Engineer: The target is the archaeal signal recognition particle 19 kDa protein, and the binder is an antibody Fv.

Target: MRKRTPFLIFWPQYFDAKRTRSEGRRLPENLAIEKVTIKDLAIAAKSLGYQIQIESSLKYPKSWWEESGRVLINTKGKKKSKVLKEIAKEIRKTRGKS

Starting design: VH: QVQLVQSGAEVKKPGASVKVSCKAFGYDFLDRFVHWVRQAPGQGLEWVGWIHPEWGVIRYAQKFQGRVTMTRDTSISTAYMELSRLRSDDTAVYYCARFLLTPEGEYLDYWGQGTMVTVSS VL: DIQMTQSPSSVSASVGDRVTIACQASQSVYTFLNWYQQRPGKAPQLLIYKATSLYSGVPSRFSGSGSGTDFTLTINSLQPEDFATYYCQQDGIPPITFGGGTKLEIK

Backbone model:
Amino acid sequence: MRKRTPFLIFWPQYFDAKRTRSEGRRLPENLAIEKVTIKDLAIAAKSLGYQIQIESSLKYPKSWWEESGRVLINTKGKKKSKVLKEIAKEIRKTRGKS
Amino acid sequence: QVQLVQSGAEVKKPGASVKVSCKAFGYDFLDRFVHWVRQAPGQGLEWVGWIHPEWGVIRYAQKFQGRVTMTRDTSISTAYMELSRLRSDDTAVYYCARFLLTPEGEYLDYWGQGTMVTVSS
Amino acid sequence: DIQMTQSPSSVSASVGDRVTIACQASQSVYTFLNWYQQRPGKAPQLLIYKATSLYSGVPSRFSGSGSGTDFTLTINSLQPEDFATYYCQQDGIPPITFGGGTKLEIK
């Protein structure tokens, strides 16, 4: 029996407003966020009630010259694109408060 | 070196509120979640909720939703938990604990000394 | 919420004995399982994190094992200071939940 709810990989670059889609952004430009760190990603996912695992010192393939780390998220069967948007909304909301 | 120091014991009547404080020493208060966990006399541990001091984000256990408020004052490195509409089964020791979120693991590594809250008529 | 069941609820043992304490989750919590020791009148103290990893300063007579739903804390060669209550805690499926505790008493 294969389980299809493993942790999915999320990179900070997915959210980055200063990147094109070919450079690895996965959010629409109007939803993207400047300078998302692995810390921002981890805190936002945890805040939304997800279990996560942090993997530091890893390089995103589309920007192999950078070490950003990544976050594994147990998405509870939700689509990755939906979880991406949830996380982006959470980060925006929190930054708007400070 | 790391230390969480809580406010003193409280005796309250049913229907009142209590606000417990937790002052952090020896680490950057902004960097870590603070969890609140309670323990009724002779009973096990029960999670109440958490707050992230920098972000101000909160999450409460469903059981306490609507009765608990968690806040912080970053200028004095202090977290607060307020529980309202107290009843006798809220009698417990209330702990704050620092949550460490790292690639190596996620756990509550430093705990406050606990604050006894007694609710009696 | 994930129900954590510890067994036994209490155990009597002598100094020098080997004791095992079981913790069962109602669904898989993967390896996100921690163990805490609580001495009478004190706050809990972390022993084991991520199912098997020994927290800094914890004696090597403590060990953890398991993954998924079944976890064990083992104490080899009990010492007088080990008589306490032990709690497991999961964070594999939020929210955090604790086991009911296992009281380890001197025989």
């Amino acid at each position: 029996m294969r389980k299809r709810t493993p942790f999915l990989i999320f990179w900070p670059q997915y959210f980055d407003a200063k990147r094109t889609r070919s450079e690895g952004r996965r959010l629409p430009e109007n939803l993207a966020i400047e300078k998302v760190t692995i810390k921002d990603l981890a805190i936002a996912a945890k805040s939304l009630g997800y279990q996560i695992q942090i993997e530091s010192s890893l390089k995103y393939p589309k920007s192999w010259w950078e070490e950003s780390g990544r976050v594994l998220i147990n998405t509870k069967g939700k689509k990755k694109s939906k979880v991406l948007k949830e996380i982006a909304k959470e980060i925006r909301k929190t930054r708007g408060k400070s | 070196q790391v230390q969480l120091v809580q406010s003193g014991a409280e005796v309250k009547k049913p229907g009142a509120s209590v606000k417990v404080s937790c002052k952090a020493f020896g680490y950057d208060f902004l960097d870590r979640f603070v969890h609140w966990v309670r323990q009724a006399p002779g009973q096990g541990l029960e999670w109440v909720g958490w707050i992230h001091p920098e972000w101000g984000v909160i999450r409460y256990a469903q059981k306490f939703q609507g009765r608990v408020t968690m806040t912080r004052d970053t200028s004095i490195s202090t977290a607060y938990m307020e529980l309202s509409r107290l009843r006798s089964d809220d009698t417990a020791v209330y702990y704050c604990a620092r949550f460490l979120l790292t690639p190596e693991g996620e756990y509550l590594d430093y705990w406050g000394q606990g604050t006894m809250v007694t609710v009696s008529s | 919420d994930i129900q954590m069941t510890q067994s036994p609820s209490s155990v009597s043992a002598s100094v020098g004995d080997r004791v095992t304490i079981a913790c069962q989750a109602s669904q898989s919590v993967y390896t996100f399982l921690n163990w805490y020791q609580q001495r009478p009148g004190k706050a809990p103290q972390l022993l084991i994190y991520k199912a098997t990893s020994l927290y800094s300063g914890v004696p090597s007579r403590f060990s953890g094992s398991g993954s998924g739903t079944d976890f064990t804390l083992t104490i080899n060669s009990l010492q007088p200071e080990d008589f306490a209550t032990y709690y497991c805690q999961q964070d594999g499926i939020p929210p955090i939940t604790f086991g009911g505790g296992t009281k380890l008493e001197i025989k």

What is the site like?

Analyst: It centers on a helix carrying charged K39, D40 and K46 around hydrophobic I43, followed by a loop and strand with Q51, I52 and I54. F7, W64, W65 and T94 flank it. Nothing is measured in a lab: structures are predicted, and each effect is judged by how the model scores the interface.

Binder residues are marked HC (heavy chain) or LC (light chain), and unmarked ones are the target's. Numbering is sequential along each chain.

Engineer: How does HC R59N, in CDR-H2, fare?

Analyst: It scores far below the start, which remains the incumbent, our best design so far. Arginine hydrogen bonds to the L48 backbone, and with asparagine the model cannot place the binder reliably. The shorter reach may matter, but the cause is uncertain.

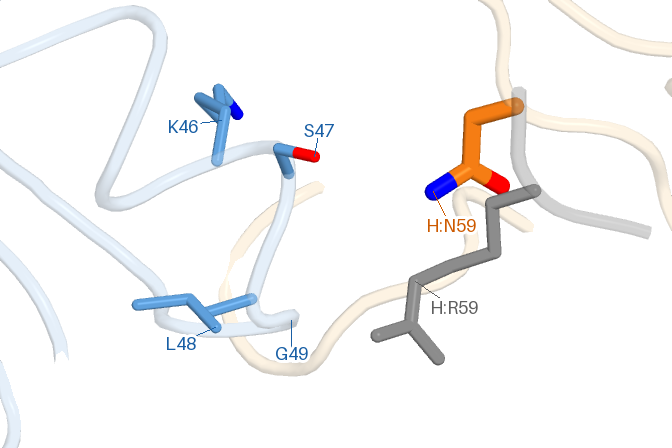
HC R59N is shown near target K46, S47, L48 and G49, with the old side chain gray, the new one orange and target residues blue. The close-ups each come from a single predicted structure, whose polar contacts are dashed; only those that persist from model to model count as bonds in the text.

Engineer: What about HC H52F with LC F32D/D91T?

Analyst: That design scores above the start and becomes the incumbent. HC F52 keeps histidine's packing against I43 and adds K39. LC D32 gives up F7 and Q51 and only grazes Q53, while LC T91 loses aspartate's salt bridge to K46 and backbone bond to Q51. No substitution can be credited alone. The HC R59 bond to L48 also goes, so it appears dispensable.

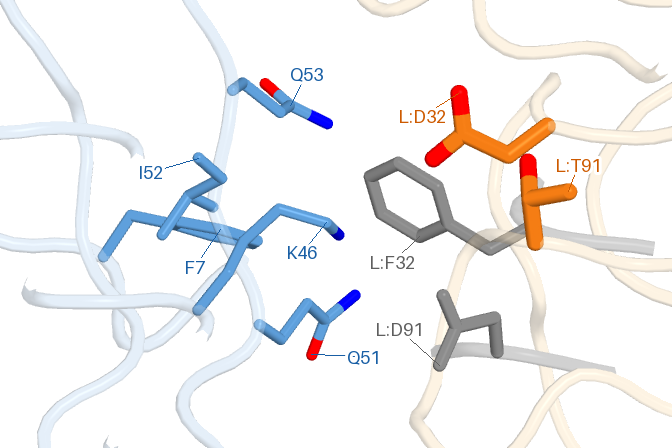
LC F32D/D91T is shown with target F7, K46, Q51 and Q53.

Engineer: And HC W55L with LC G92Y?

Analyst: Far below the incumbent. In CDR-H2, the tryptophan covers D40, I43, A44 and T94, and in CDR-L3 the glycine backbone bonds to Q51. The variant has no dependable pose. Leucine may cover too little, or tyrosine may crowd its loop.

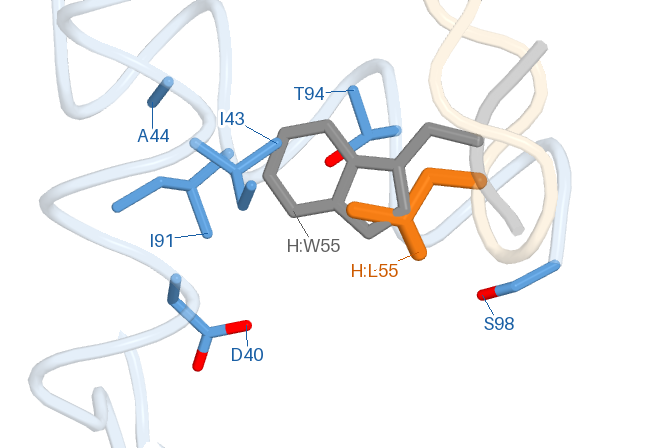
HC W55L appears beside target D40, I43, A44 and T94.

Engineer: What does HC F52D do?

Analyst: It scores far below, with no convincing placement. Phenylalanine rests against K39 and I43. Although aspartate could in principle pair with the lysine, it probably suits the hydrophobic isoleucine poorly.

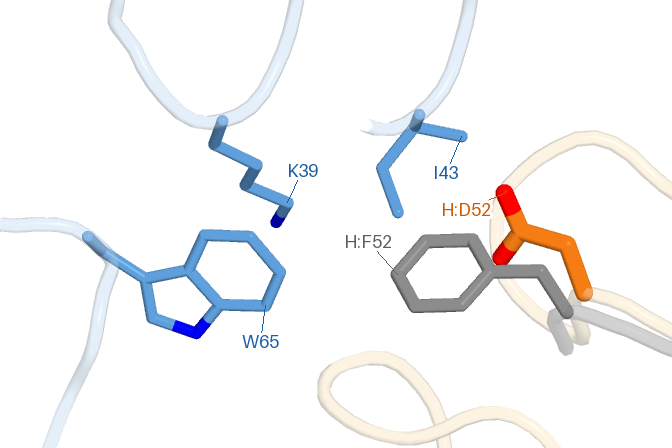
HC F52D is overlaid on the earlier design's pose, near target K39, I43 and W65.

Engineer: How about HC D31G with LC P94Q?

Analyst: The pair scores below the incumbent. In CDR-H1, glycine forfeits a salt bridge to K39 and a hydrogen bond to W65. In CDR-L3, glutamine trades proline's packing on Q51 for a bond to the K46 backbone. CDR-H2 also loses some helix packing, so the cost has several possible sources.

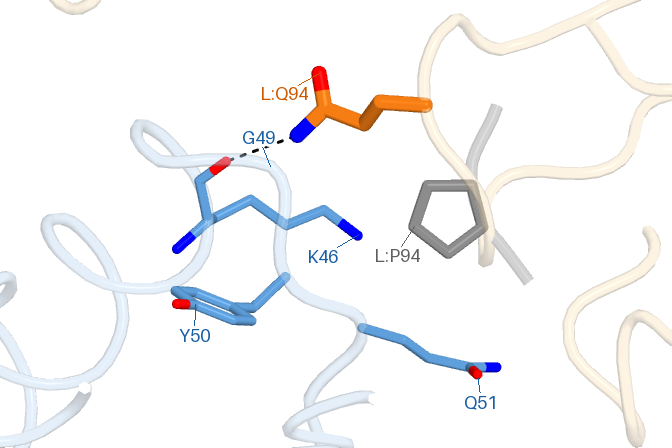
LC P94Q is drawn with target K46, G49 and Q51.

Engineer: What comes of HC W55R with LC I93H?

Analyst: This scores above the incumbent, and both substitutions carry forward. Arginine replaces tryptophan's broad packing with a salt bridge to D40 and contact along K39 and D40, a plausible match for an exposed acid. LC H93 only brushes N74 and K76, much as isoleucine brushes Q51.

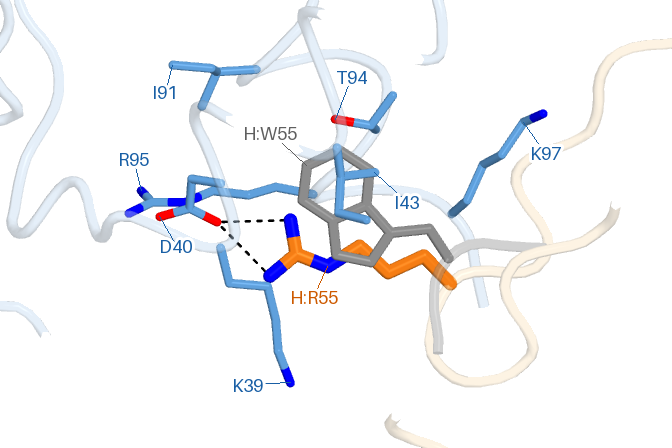
HC W55R is shown among target K39, D40, I43 and T94.

Engineer: And HC F33L with LC P94V?

Analyst: That design falls far below. The CDR-H1 phenylalanine lies against I43 and K46, whereas leucine hardly reaches I43. LC V94 meets G49 instead of Q51. The binder shifts, and HC R55 loses its packing. Either substitution could be responsible.

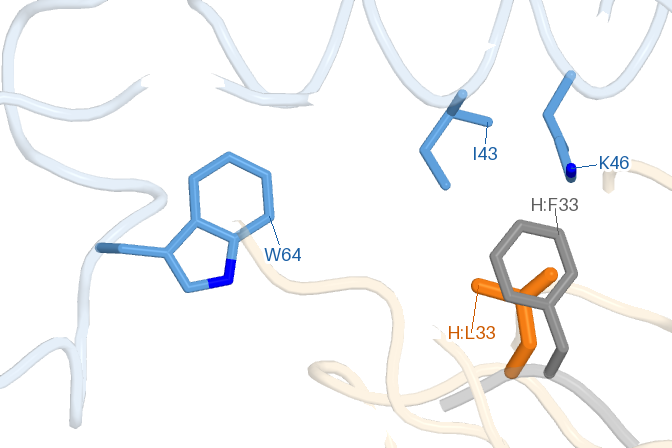
HC F33L appears with target I43, K46 and W64.

Engineer: What happens with HC R55W alone?

Analyst: It scores far below the incumbent. Tryptophan regains its earlier contacts, but the D40 salt bridge is gone and the pose moves. Since LC H93 stays, this isolates arginine's advantage and suggests that the histidine alone does not explain the earlier gain.

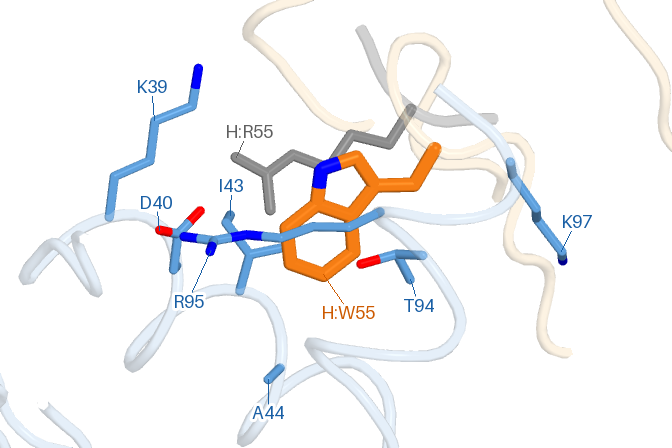
HC R55W is drawn beside target D40, I43, A44 and T94.

Engineer: How does HC D28N compare?

Analyst: It scores about level, so the incumbent stays. Neither side chain makes a lasting target contact from this CDR-H1 position, which probably explains why the charge matters little.

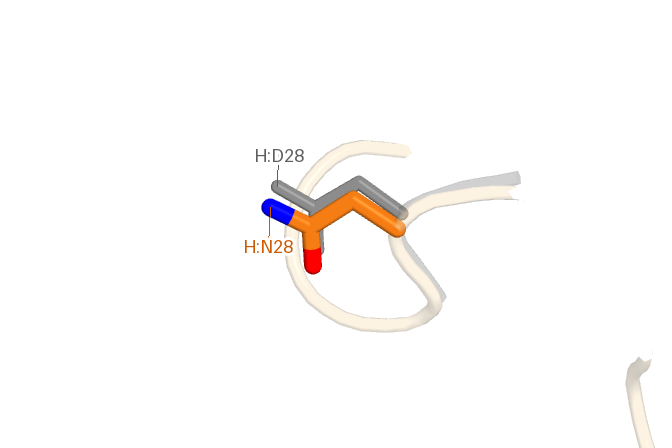
HC D28N is shown with no target residue close enough to draw.

Engineer: And HC D31F, in the same loop?

Analyst: Far below. Aspartate pairs with K39 and hydrogen bonds to W65, while the variant gets no reliable pose. A bulky nonpolar ring can make neither bond and may also crowd this spot.

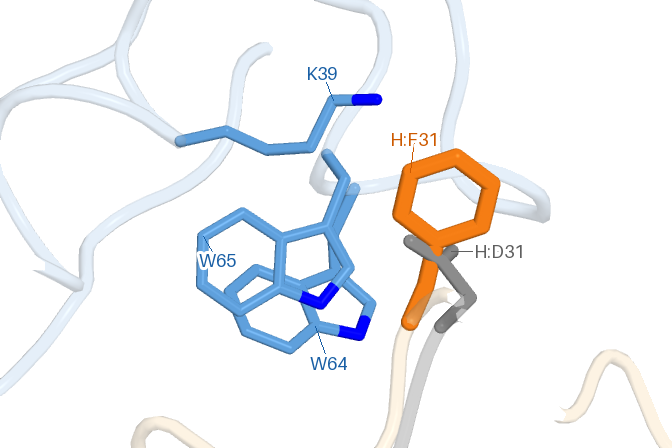
HC D31F appears near target K39, W64 and W65.

Engineer: What about HC R55K?

Analyst: Lysine scores far below arginine. The binder shifts, and instead of pairing with D40, lysine bonds to the R92 backbone and leans on K93. Positive charge alone seems insufficient, so the shape and hydrogen bonding of arginine's flat tip may matter.

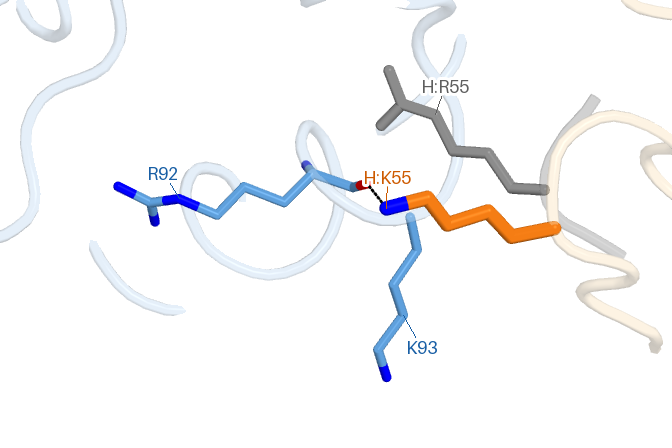
HC R55K is shown near target R92 and K93, with the old binder laid onto the new pose.

Engineer: How does LC Y30G, in CDR-L1, do?

Analyst: It lands far below the incumbent. Tyrosine packs against F7, and glycine keeps no contact. The pose changes, with HC W50 and HC F52 losing contacts too, so this aromatic pairing may help orient the whole Fv.

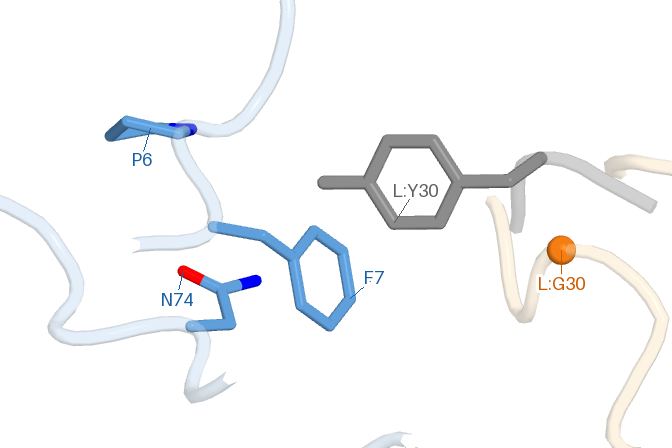
LC Y30G is drawn with target P6, F7 and N74.

Engineer: And HC F33M/R55K?

Analyst: This scores far below as well, and the model finds no trustworthy arrangement. Both the ring against I43 and K46 and the arginine at D40 are removed. The lysine is costly by itself, so methionine's effect is unknown.

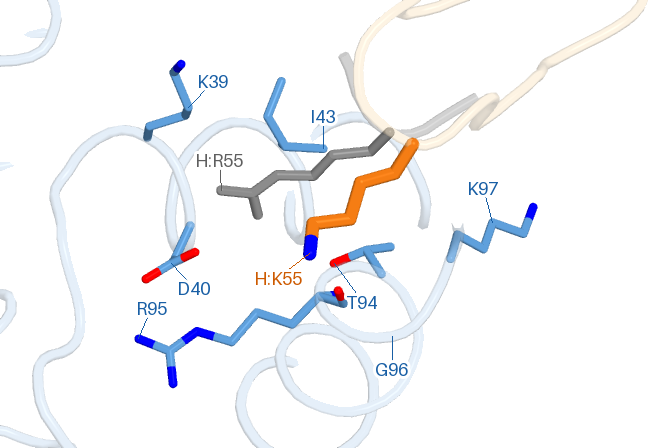
HC R55K is overlaid on the earlier design's pose, beside target K39, D40 and I43.

Engineer: What does HC F33I/F52T/L101Y give?

Analyst: A design far below the incumbent, with no settled pose. Two rings around I43 become smaller branched residues, and the CDR-H3 leucine against I52, I54 and W64 becomes bulkier. Lost packing and crowding are both plausible, but cannot be separated.

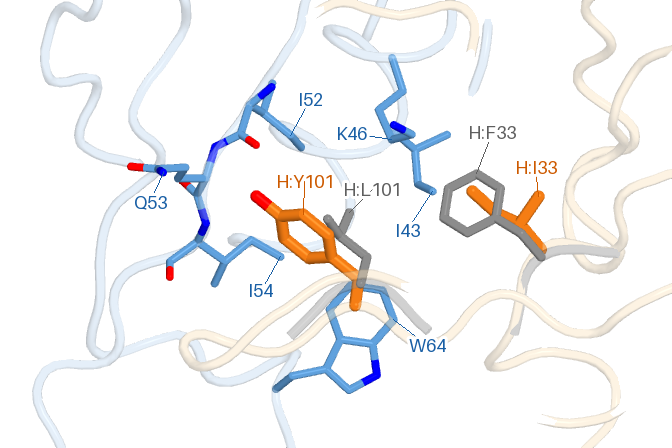
HC F33I/L101Y is overlaid on the earlier design's pose, with target I43, K46, I52, I54 and W64.

Engineer: How about HC G56Y?

Analyst: It scores about the same and is not kept. Despite sitting beside HC R55, neither residue engages the target steadily, so the ring presumably has room but no partner.

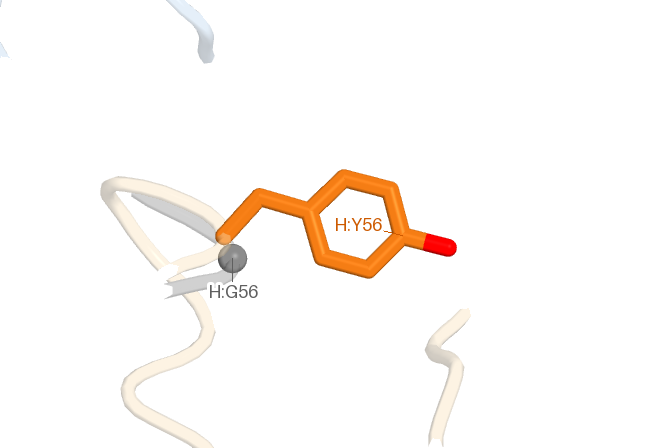
HC G56Y appears with no target residue near enough to include.

Engineer: And LC I96Y, in CDR-L3?

Analyst: It scores above the incumbent and replaces it. Isoleucine has no stable target contact, whereas tyrosine hydrogen bonds to K46, probably thanks to its longer reach and hydroxyl. Contacts around Q51 also rearrange: the LC V29 backbone gains a bond, while HC E106, LC T91 and LC P94 let go.

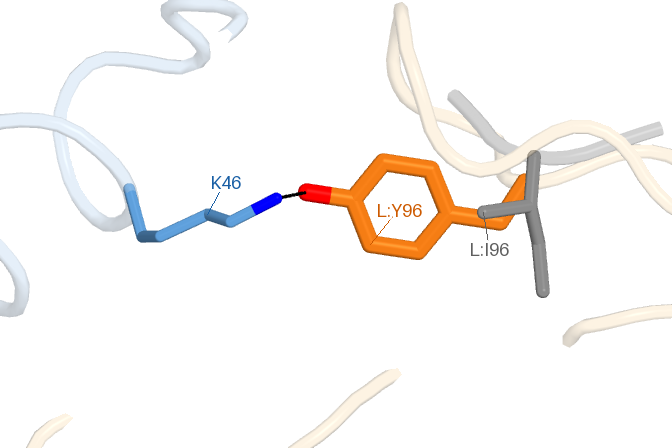
LC I96Y is shown with target K46.

Engineer: What is the effect of HC R32A?

Analyst: The design scores about level, leaving the incumbent in place. This CDR-H1 arginine only skims W65, and alanine makes no steady contact. HC E104 gains packing on K59 while HC D31 loses its K39 salt bridge, so that bridge seems not to be essential here.

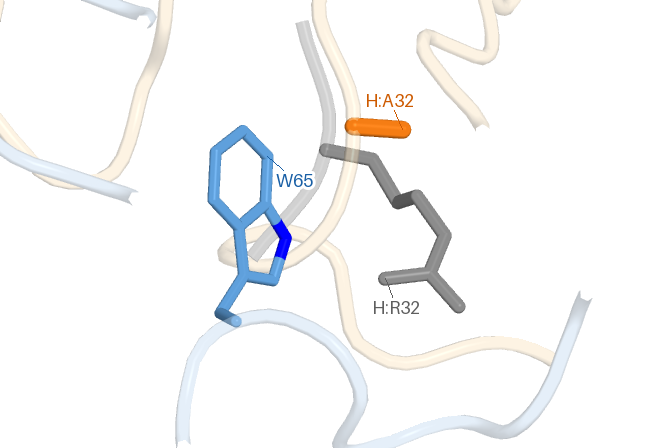
HC R32A is drawn beside target W65.

Engineer: And HC R55Y with LC H93L?

Analyst: About even with the incumbent, which stays. Tyrosine replaces the D40 salt bridge with a hydrogen bond and packs against I43 and T94. LC L93 keeps packing on Q51 but lacks the hydrogen bonds that histidine now makes to Q51 and K76. Gains and losses may cancel, though a neutral donor to D40 looks workable.

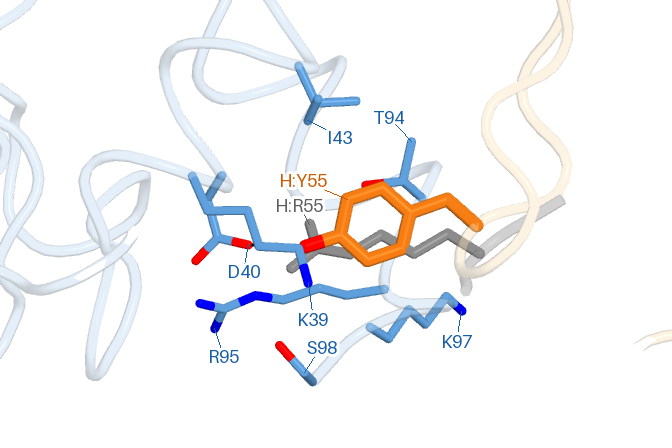
HC R55Y appears among target K39, D40, I43 and T94.

Engineer: Which design is best overall?

Analyst: The one carrying HC H52F/W55R and LC F32D/D91T/I93H/I96Y. It scores far above the start, with a confidently predicted interface.

Final design: VH: QVQLVQSGAEVKKPGASVKVSCKAFGYDFLDRFVHWVRQAPGQGLEWVGWIFPERGVIRYAQKFQGRVTMTRDTSISTAYMELSRLRSDDTAVYYCARFLLTPEGEYLDYWGQGTMVTVSS VL: DIQMTQSPSSVSASVGDRVTIACQASQSVYTDLNWYQQRPGKAPQLLIYKATSLYSGVPSRFSGSGSGTDFTLTINSLQPEDFATYYCQQTGHPPYTFGGGTKLEIK

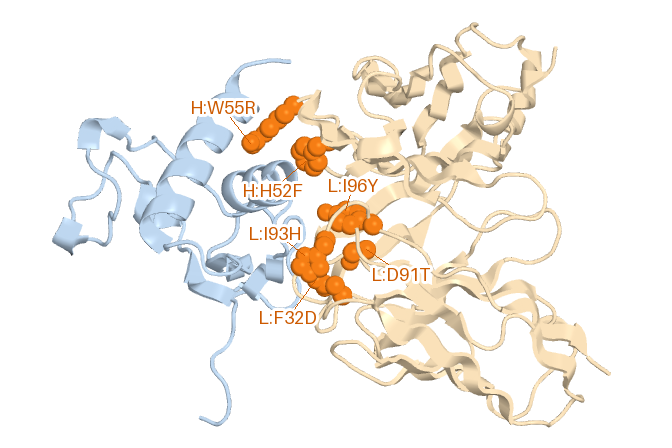
The whole final complex is shown with the target pale blue, the binder pale orange and side chains that differ from the start as orange spheres.

Engineer: What does this target want from a binder?

Analyst: The predictions favor hydrophobic packing bordered by well-placed polar partners. Aromatic HC W50 and HC F52 lie on the helix, HC L101 and HC P103 cover the I52 and I54 strand, and LC Y30 meets P6 and F7. Acidic HC D31 and HC E54 face K39, while HC E106 and the LC Y96 hydroxyl engage K46. LC D32 and LC H93 hydrogen bond to Q51. For D40, the predictions favor HC R55, or possibly tyrosine there alongside LC L93.

They disfavor lysine or tryptophan in place of HC R55, aspartate for HC F52, phenylalanine for HC D31, asparagine for HC R59 and glycine for LC Y30. Keeping HC F33 also looks prudent, although its replacements all come with other substitutions.